Side-chain replacements in a minibinder for SsrA-binding protein

The starting design was a 63-residue minibinder that laid three helices against bacterial SsrA-binding protein. Every structure and binding outcome described here was predicted by computation, and none came from an experiment.

Target sequence: MKPVTTNRRARHDHEILETYEAGMVLVGSEVKSLRDGQANLKDSYATVRDGELWLIGCHIAPYAFSRLGGHEPERERKLLLHRREIDRVASKLAEKGLTLVPLRIYFKGGKAKIELGLGRGKRTYDKRQSLKAKEQKREMDRAMRHRGRQ

Starting design: MTLDEKLFAFMDFFFAVAKKAEETGDPKWIELYKKVHREYNKFYLYVNGRPFTPEDDKLYKNQ

Backbone model:
Amino acid sequence: MKPVTTNRRARHDHEILETYEAGMVLVGSEVKSLRDGQANLKDSYATVRDGELWLIGCHIAPYAFSRLGGHEPERERKLLLHRREIDRVASKLAEKGLTLVPLRIYFKGGKAKIELGLGRGKRTYDKRQSLKAKEQKREMDRAMRHRGRQ
Amino acid sequence: MTLDEKLFAFMDFFFAVAKKAEETGDPKWIELYKKVHREYNKFYLYVNGRPFTPEDDKLYKNQ
């Protein structure tokens, strides 16, 4: 498994209830850019439209040589998930407050995969508690690393 | 050779052709790039277990 990019804000802003691994319908210029780590998942999301799963707002950098043409960097991209899973996700997304957010993109062999999180947006109070817990963890991890070096 | 290994090899060939077309600007290399790009896209979908559809073909012809 070779990592491409991670959406760090997604786990901060959402309580992730379930995860799904989907394939991606890509063109070769996009595969090239992903191999080079040139993608950004910030503010992207997935949705079900007409029984298919779509990735919206993901930026995949254009292939450098414009004479050859390329891809629209933020084109909508079809995601590959079993029909049963698409139907399940569609049902869940009909519930208020649920969204499907991309967490990371990676390669399994030559195939690009995307991990999607079904999550609920955090309320201001819940977000504050999450940030507090993360700060406490960072302080503890730093203390442990410092002691370990001694 | 596994399908993933074949996909990797095809990817390397496709990228080599793309590099040649960029470096030279030669119409012959550019035409080869377009053909190889389309065939790579078809094989990519096949390896992902998705049947090739007319919608997919339209997408790949515009790339």

The binder's first helix ran from target Gly109 and Gly110, past Val31 and Lys32, to the loop carrying Tyr63 and Phe65. From the second helix, His37, Asn41 and Tyr44 hydrogen bonded to the target's backbone. The third helix covered target Val27 and formed a salt bridge with Lys78. Each mutant was made from, and compared with, the best design up to that point, called the parent.

Against the target, the mutant carrying H37L and Y44H was predicted to perform worse than the parent. Binder His37 had hydrogen bonded to the backbone of target Gly28 and Ser29, and binder Tyr44 to that of Met24 and Ala112. The mutant could not be placed reliably. Leucine has no polar side-chain atoms and histidine has less reach than tyrosine, so either replacement may have been responsible.

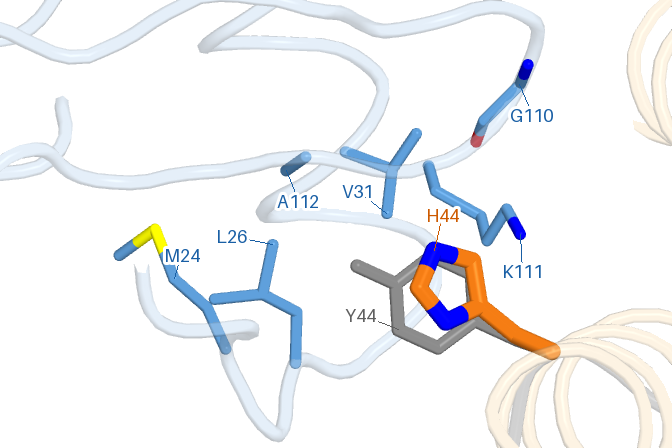
Y44H on the parent's pose, with the old side chain gray, the new one orange, and target residues including Met24, Leu26 and Ala112 blue. In every panel, a dashed line is a polar contact in that particular model; the text follows the consensus of the predictions, so the two can differ.

For Y60I, in the third helix, the computed verdict was that binding held steady. The tyrosine had lain against target Val27 and hydrogen bonded to the Leu26 backbone, whereas isoleucine only grazed Val27. Elsewhere, binder Ala18 left target Tyr63 and binder His37 lost its bond to Ser29. A new salt bridge from binder Asp12 to target Arg35 may have offset these losses. The parent was kept.

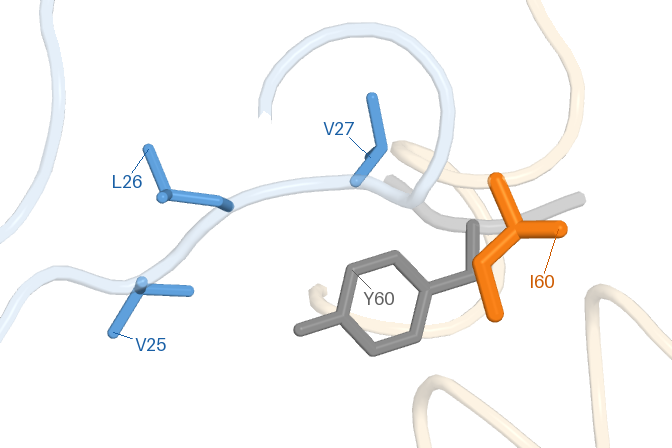
Y60I beside target Val25, Leu26 and Val27.

What N41S did was boost predicted binding. In the second helix, serine kept the asparagine's hydrogen bond to the backbone of target Gly28 but gave up its contact with Val27. Binder His37, Tyr44 and Arg50 gained contacts with target Val27, Val31 and Val25, respectively, although Tyr44 lost its bond to target Met24 and binder Phe15 left Val31. A smaller polar side chain perhaps let the helix settle more comfortably. This mutant became the parent.

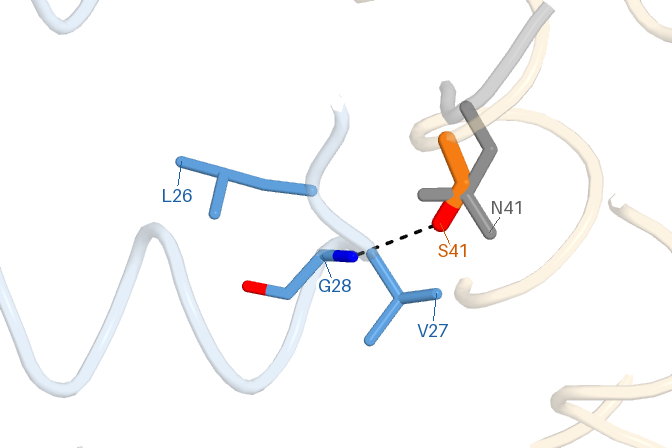
N41S with target Leu26, Val27 and Gly28.

The bottom line on Y33R was poorer predicted binding. In the second helix, the tyrosine had rested on target Leu68 and Gly69. Arginine kept Gly69 and hydrogen bonded to its backbone but lost Leu68, and binder Ala18 parted from target Tyr63. An aromatic face seemed to suit this loop better than a flexible, charged chain.

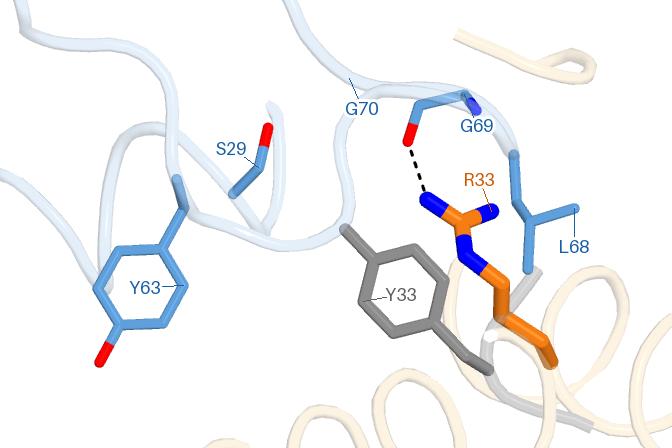
Y33R near target Tyr63, Leu68 and Gly69.

The Q63T form was expected to perform on a par with the parent. Glutamine, the binder's last residue, had touched target Gly69 and hydrogen bonded to the Gly70 backbone, while threonine simply leaned on Gly70. Chain ends are often mobile, which may be why that bond counted for little. The replacement was not carried forward.

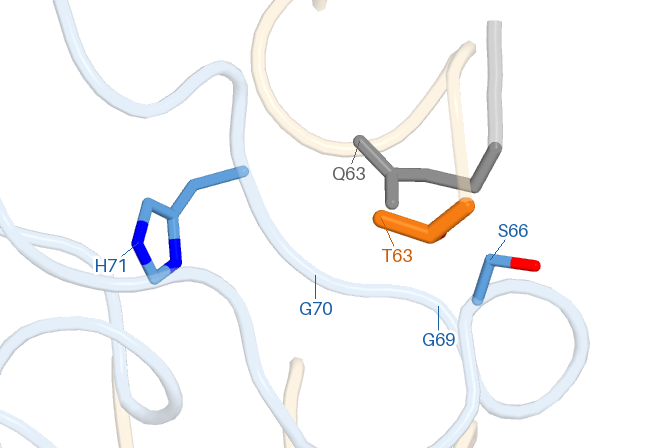
Q63T beside target Gly69, Gly70 and His71.

For D4H with L59E, the computed verdict was greatly worsened binding. Binder Asp4 had only skimmed target Gly109 to Lys111, but Leu59, in the binder's third helix, had sat against target Val27 and Arg75. No dependable model of the mutant complex emerged. Putting a carboxylate against a valine was a plausible cause, though the two replacements were not separated.

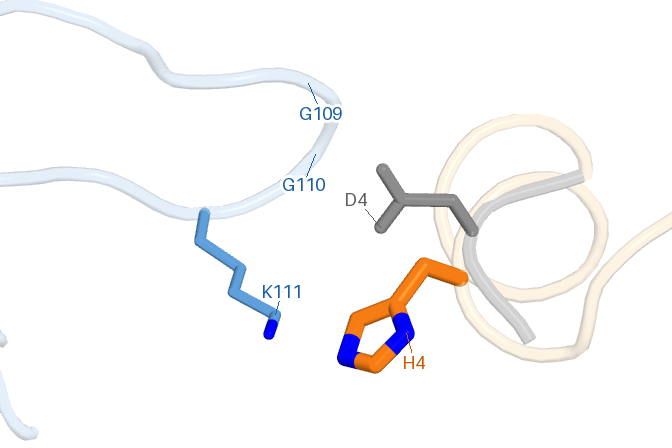
D4H on the parent's pose, near target Gly109, Gly110 and Lys111.

What E55R did was sharply reduce predicted binding. Binder Glu55 had supplied the third helix's salt bridge to target Lys78. The mutant's position on the target was uncertain, but reversing the charge presumably turned an attraction into a repulsion.

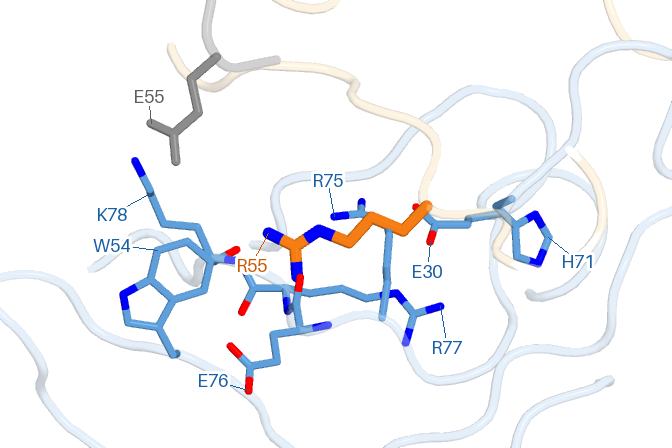
E55R on the parent's pose, with target residues including Arg75, Arg77 and Lys78.

The upshot of H37Y with Q63L was far poorer predicted binding. In the parent, binder His37 fitted among target Val27, Gly28 and Gly70 and hydrogen bonded to Gly28, Ser29 and Gly69, while binder Gln63 bonded to Gly70. The mutant found no convincing placement. Since position 63 had tolerated threonine, suspicion fell on the bulky tyrosine at 37, although leucine at 63 was never tested alone.

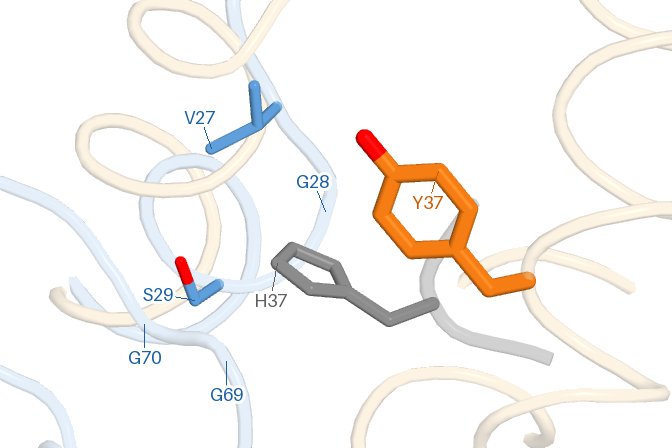
H37Y on the parent's pose, among target Val27, Gly28, Ser29, Gly69 and Gly70.

Against the target, the form with K19M and E22V was predicted to perform far worse than the parent. In the binder's first helix, Lys19 had brushed target Tyr63 and Glu22 had lain against target Phe65. The mutant gave no trustworthy arrangement to inspect, and those modest contacts did not explain so large a loss.

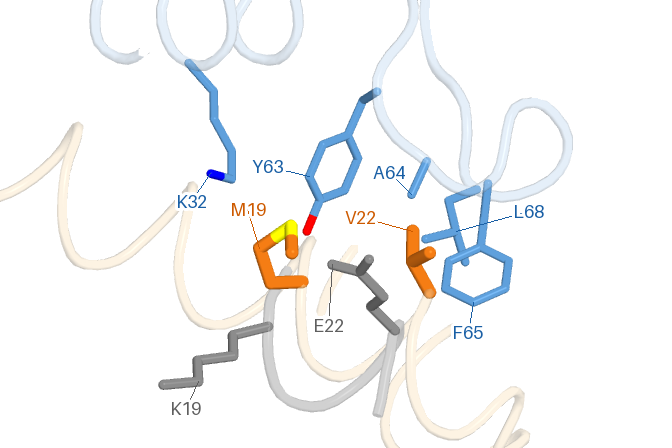
K19M and E22V on the parent's pose, near target Lys32, Tyr63 and Phe65.

For Y60I, now made alongside Ser41, the computed verdict was improved binding. In this parent, binder Tyr60 still touched target Val27 but no longer bonded to the Leu26 backbone. Isoleucine again made only glancing contact with Val27, so the contacts did not account for the gain. Possibly the tyrosine was easier to give up once its hydrogen bond had gone, a reminder that a replacement's effect can depend on its background. This mutant became the parent.

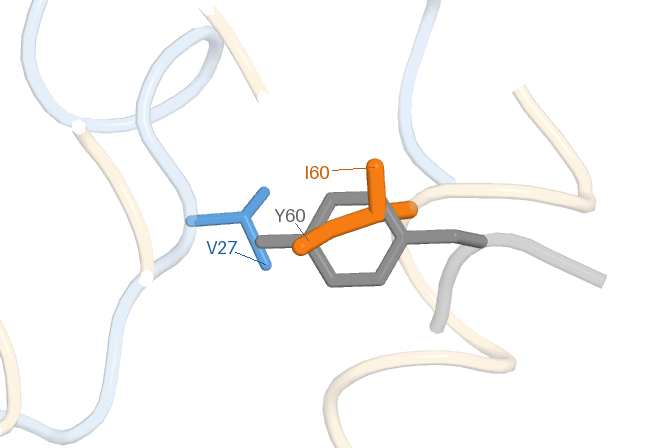
Y60I beside target Val27.

What D4G and I60L did together was reduce predicted binding. Binder Asp4 had lightly touched target Gly109 to Lys111, and glycine reached only Gly109. Leucine met target Val27 more fully than isoleucine had, but binder His37 lost its own contact there. Either that shift or glycine's tendency to loosen a helix could have caused the decline.

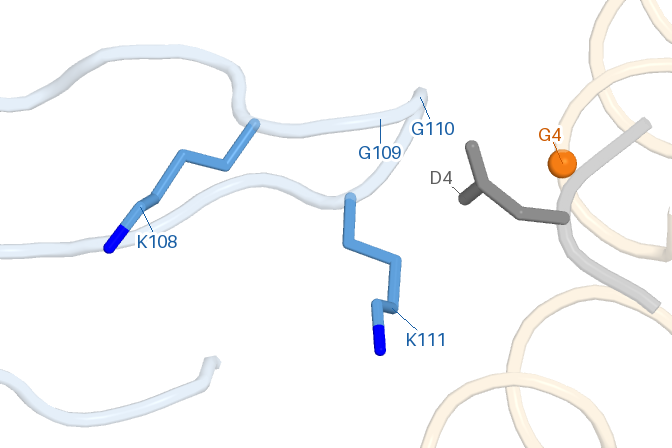
D4G near target Lys108, Gly109, Gly110 and Lys111.

The bottom line on D56Y was much poorer predicted binding. Asp56, in the binder's third helix, had scarcely reached target Val25, and the mutant could not be positioned with any certainty. Losing so slight a contact did not explain the result, though a large ring may have been hard to accommodate.

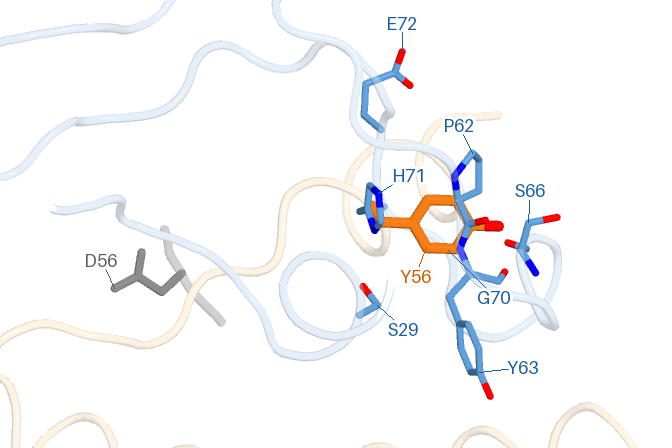
D56Y on the parent's pose, with target residues including Ser29, Tyr63 and His71.

The L45K form was expected to perform far worse than the parent. Leu45, in the binder's second helix, had made a nonpolar contact with target Val25. No reliable complex was obtained with lysine, whose charged tip would probably be costly to take out of water against a valine.

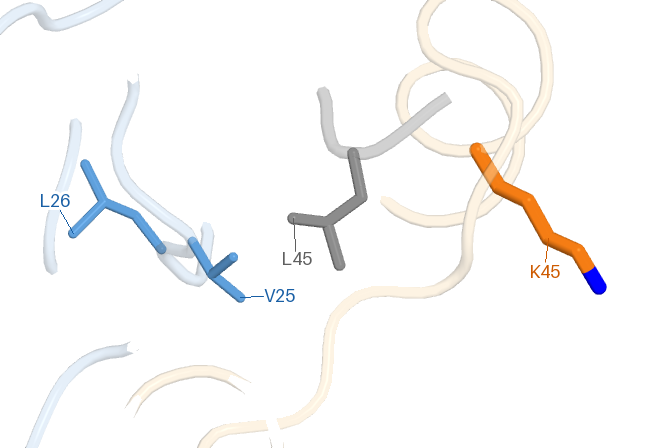
L45K on the parent's pose, beside target Val25 and Leu26.

For D56L, the computed verdict was severely worsened binding. The binder's aspartate had only a marginal contact with target Val25, and the mutant's placement was unresolved. With both leucine and tyrosine faring badly, the small size or negative charge of Asp56 appeared to matter in a way its direct contacts did not reveal.

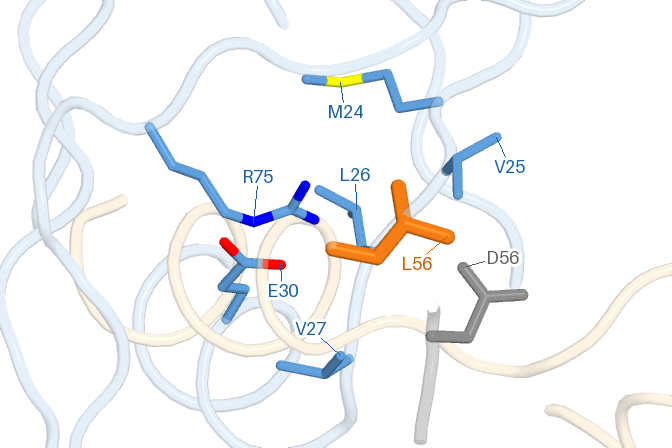
D56L on the parent's pose, near target Val25, Val27 and Arg75.

What F8E and R50V did together was greatly boost predicted binding. In the first helix, binder Phe8 had covered target Gly109 and Gly110, and glutamate kept only Gly109. In the loop after the second helix, binder Arg50 had hardly met target Leu80, whereas valine nestled against both Val25 and Leu80. Binder Glu22 gained contact with target Tyr63, and binder Tyr44 regained its bond to Met24, while contacts from His37 to target Val27 and from Tyr44 to target Lys111 were lost. Valine plausibly suited the nonpolar patch, and both replacements made the binder more negative against a target rich in lysine and arginine. Neither could be credited alone, and both passed into the new parent.

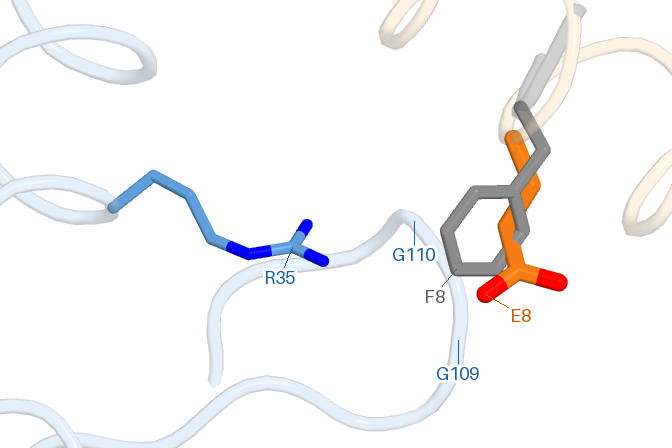
F8E with target Arg35, Gly109 and Gly110.

The upshot of F15L was poorer predicted binding. From the first helix, the phenylalanine had spanned target Val31, Lys32 and Arg35, while leucine reached only Lys32. Binder Met11 picked up Val31, but apparently could not make up for the broad ring lying across the target's helix.

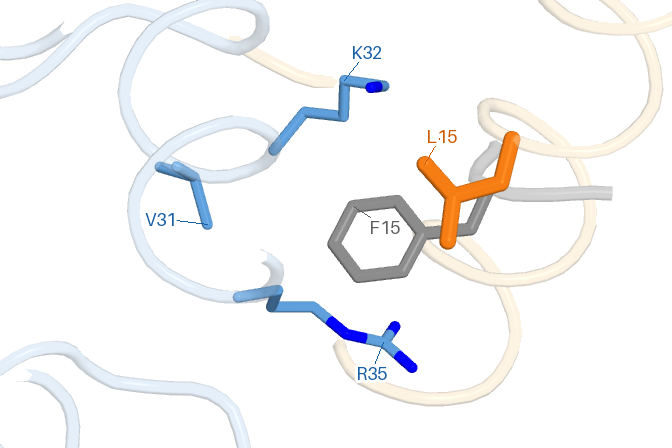
F15L against target Val31, Lys32 and Arg35.

Against the target, the L45M form was predicted to perform about as well as the parent. Methionine rested on target Val25 as leucine had. Binder Gln63 gained a hydrogen bond to target Ser29, while binder Glu22 and Tyr44 lost their links to Tyr63 and Met24, respectively. Set beside the lysine mutant, this suggested that nonpolar character mattered more here than exact shape. Leucine was retained.

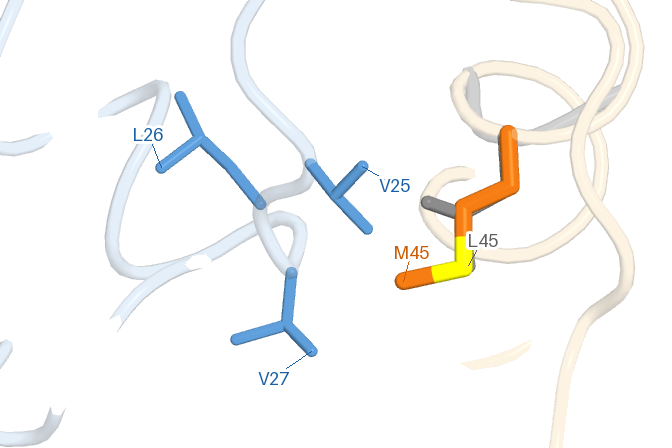
L45M beside target Val25, Leu26 and Val27.

For E22N, the computed verdict was worsened binding. Binder Glu22 had hydrogen bonded to target Tyr63 and lain against both Tyr63 and Phe65. Asparagine kept Phe65 and bonded to its backbone, but lost Tyr63. Glutamate's extra length, its charge, or both seemed useful, which would also fit the earlier double mutant with valine here.

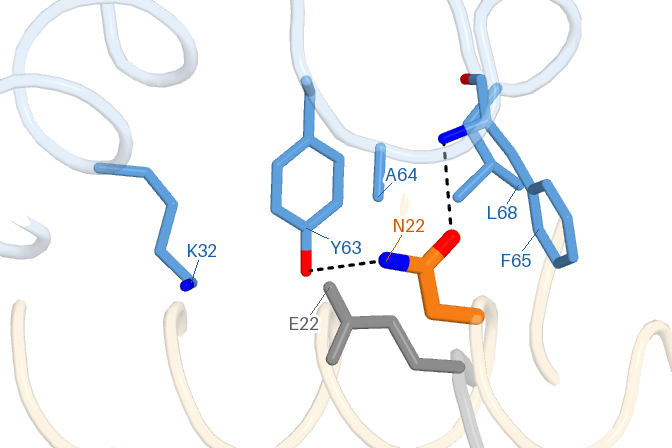
E22N near target Tyr63, Ala64 and Phe65.

The best design of the series carried F8E, N41S, R50V and Y60I. It was predicted to bind far better than the starting design, and its interface was modelled with confidence.

Final design: MTLDEKLEAFMDFFFAVAKKAEETGDPKWIELYKKVHREYSKFYLYVNGVPFTPEDDKLIKNQ

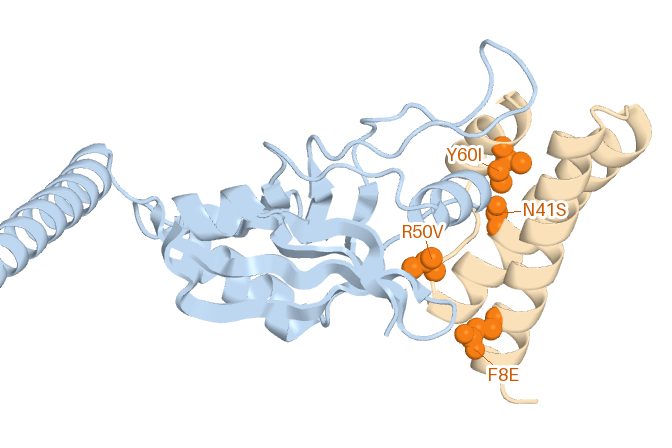
The whole final complex, with the target pale blue, the binder pale orange and the side chains that differ from the start as orange spheres.

Overall, the predictions favored a binder whose second helix hydrogen bonded to the target's backbone, with His37 and a small Ser41 at target Gly28 and Ser29, and Tyr44 reaching target Met24 and Ala112. Around that core they favored nonpolar side chains at binder positions 45, 50, 59 and 60, facing target Val25, Val27 and Leu80, although the evidence for 50 and 59 came from paired replacements. Aromatic rings were preferred at binder position 15, across the target's helix, and at 33, against its loop. Acidic residues were preferred at binder position 22, beside target Tyr63, at 55, opposite target Lys78, and, for less clear reasons, at 56. The predictions argued against putting a charge on the target's valines, reversing the salt bridge, shrinking binder Phe15 or Glu22, or placing a large nonpolar side chain at position 56.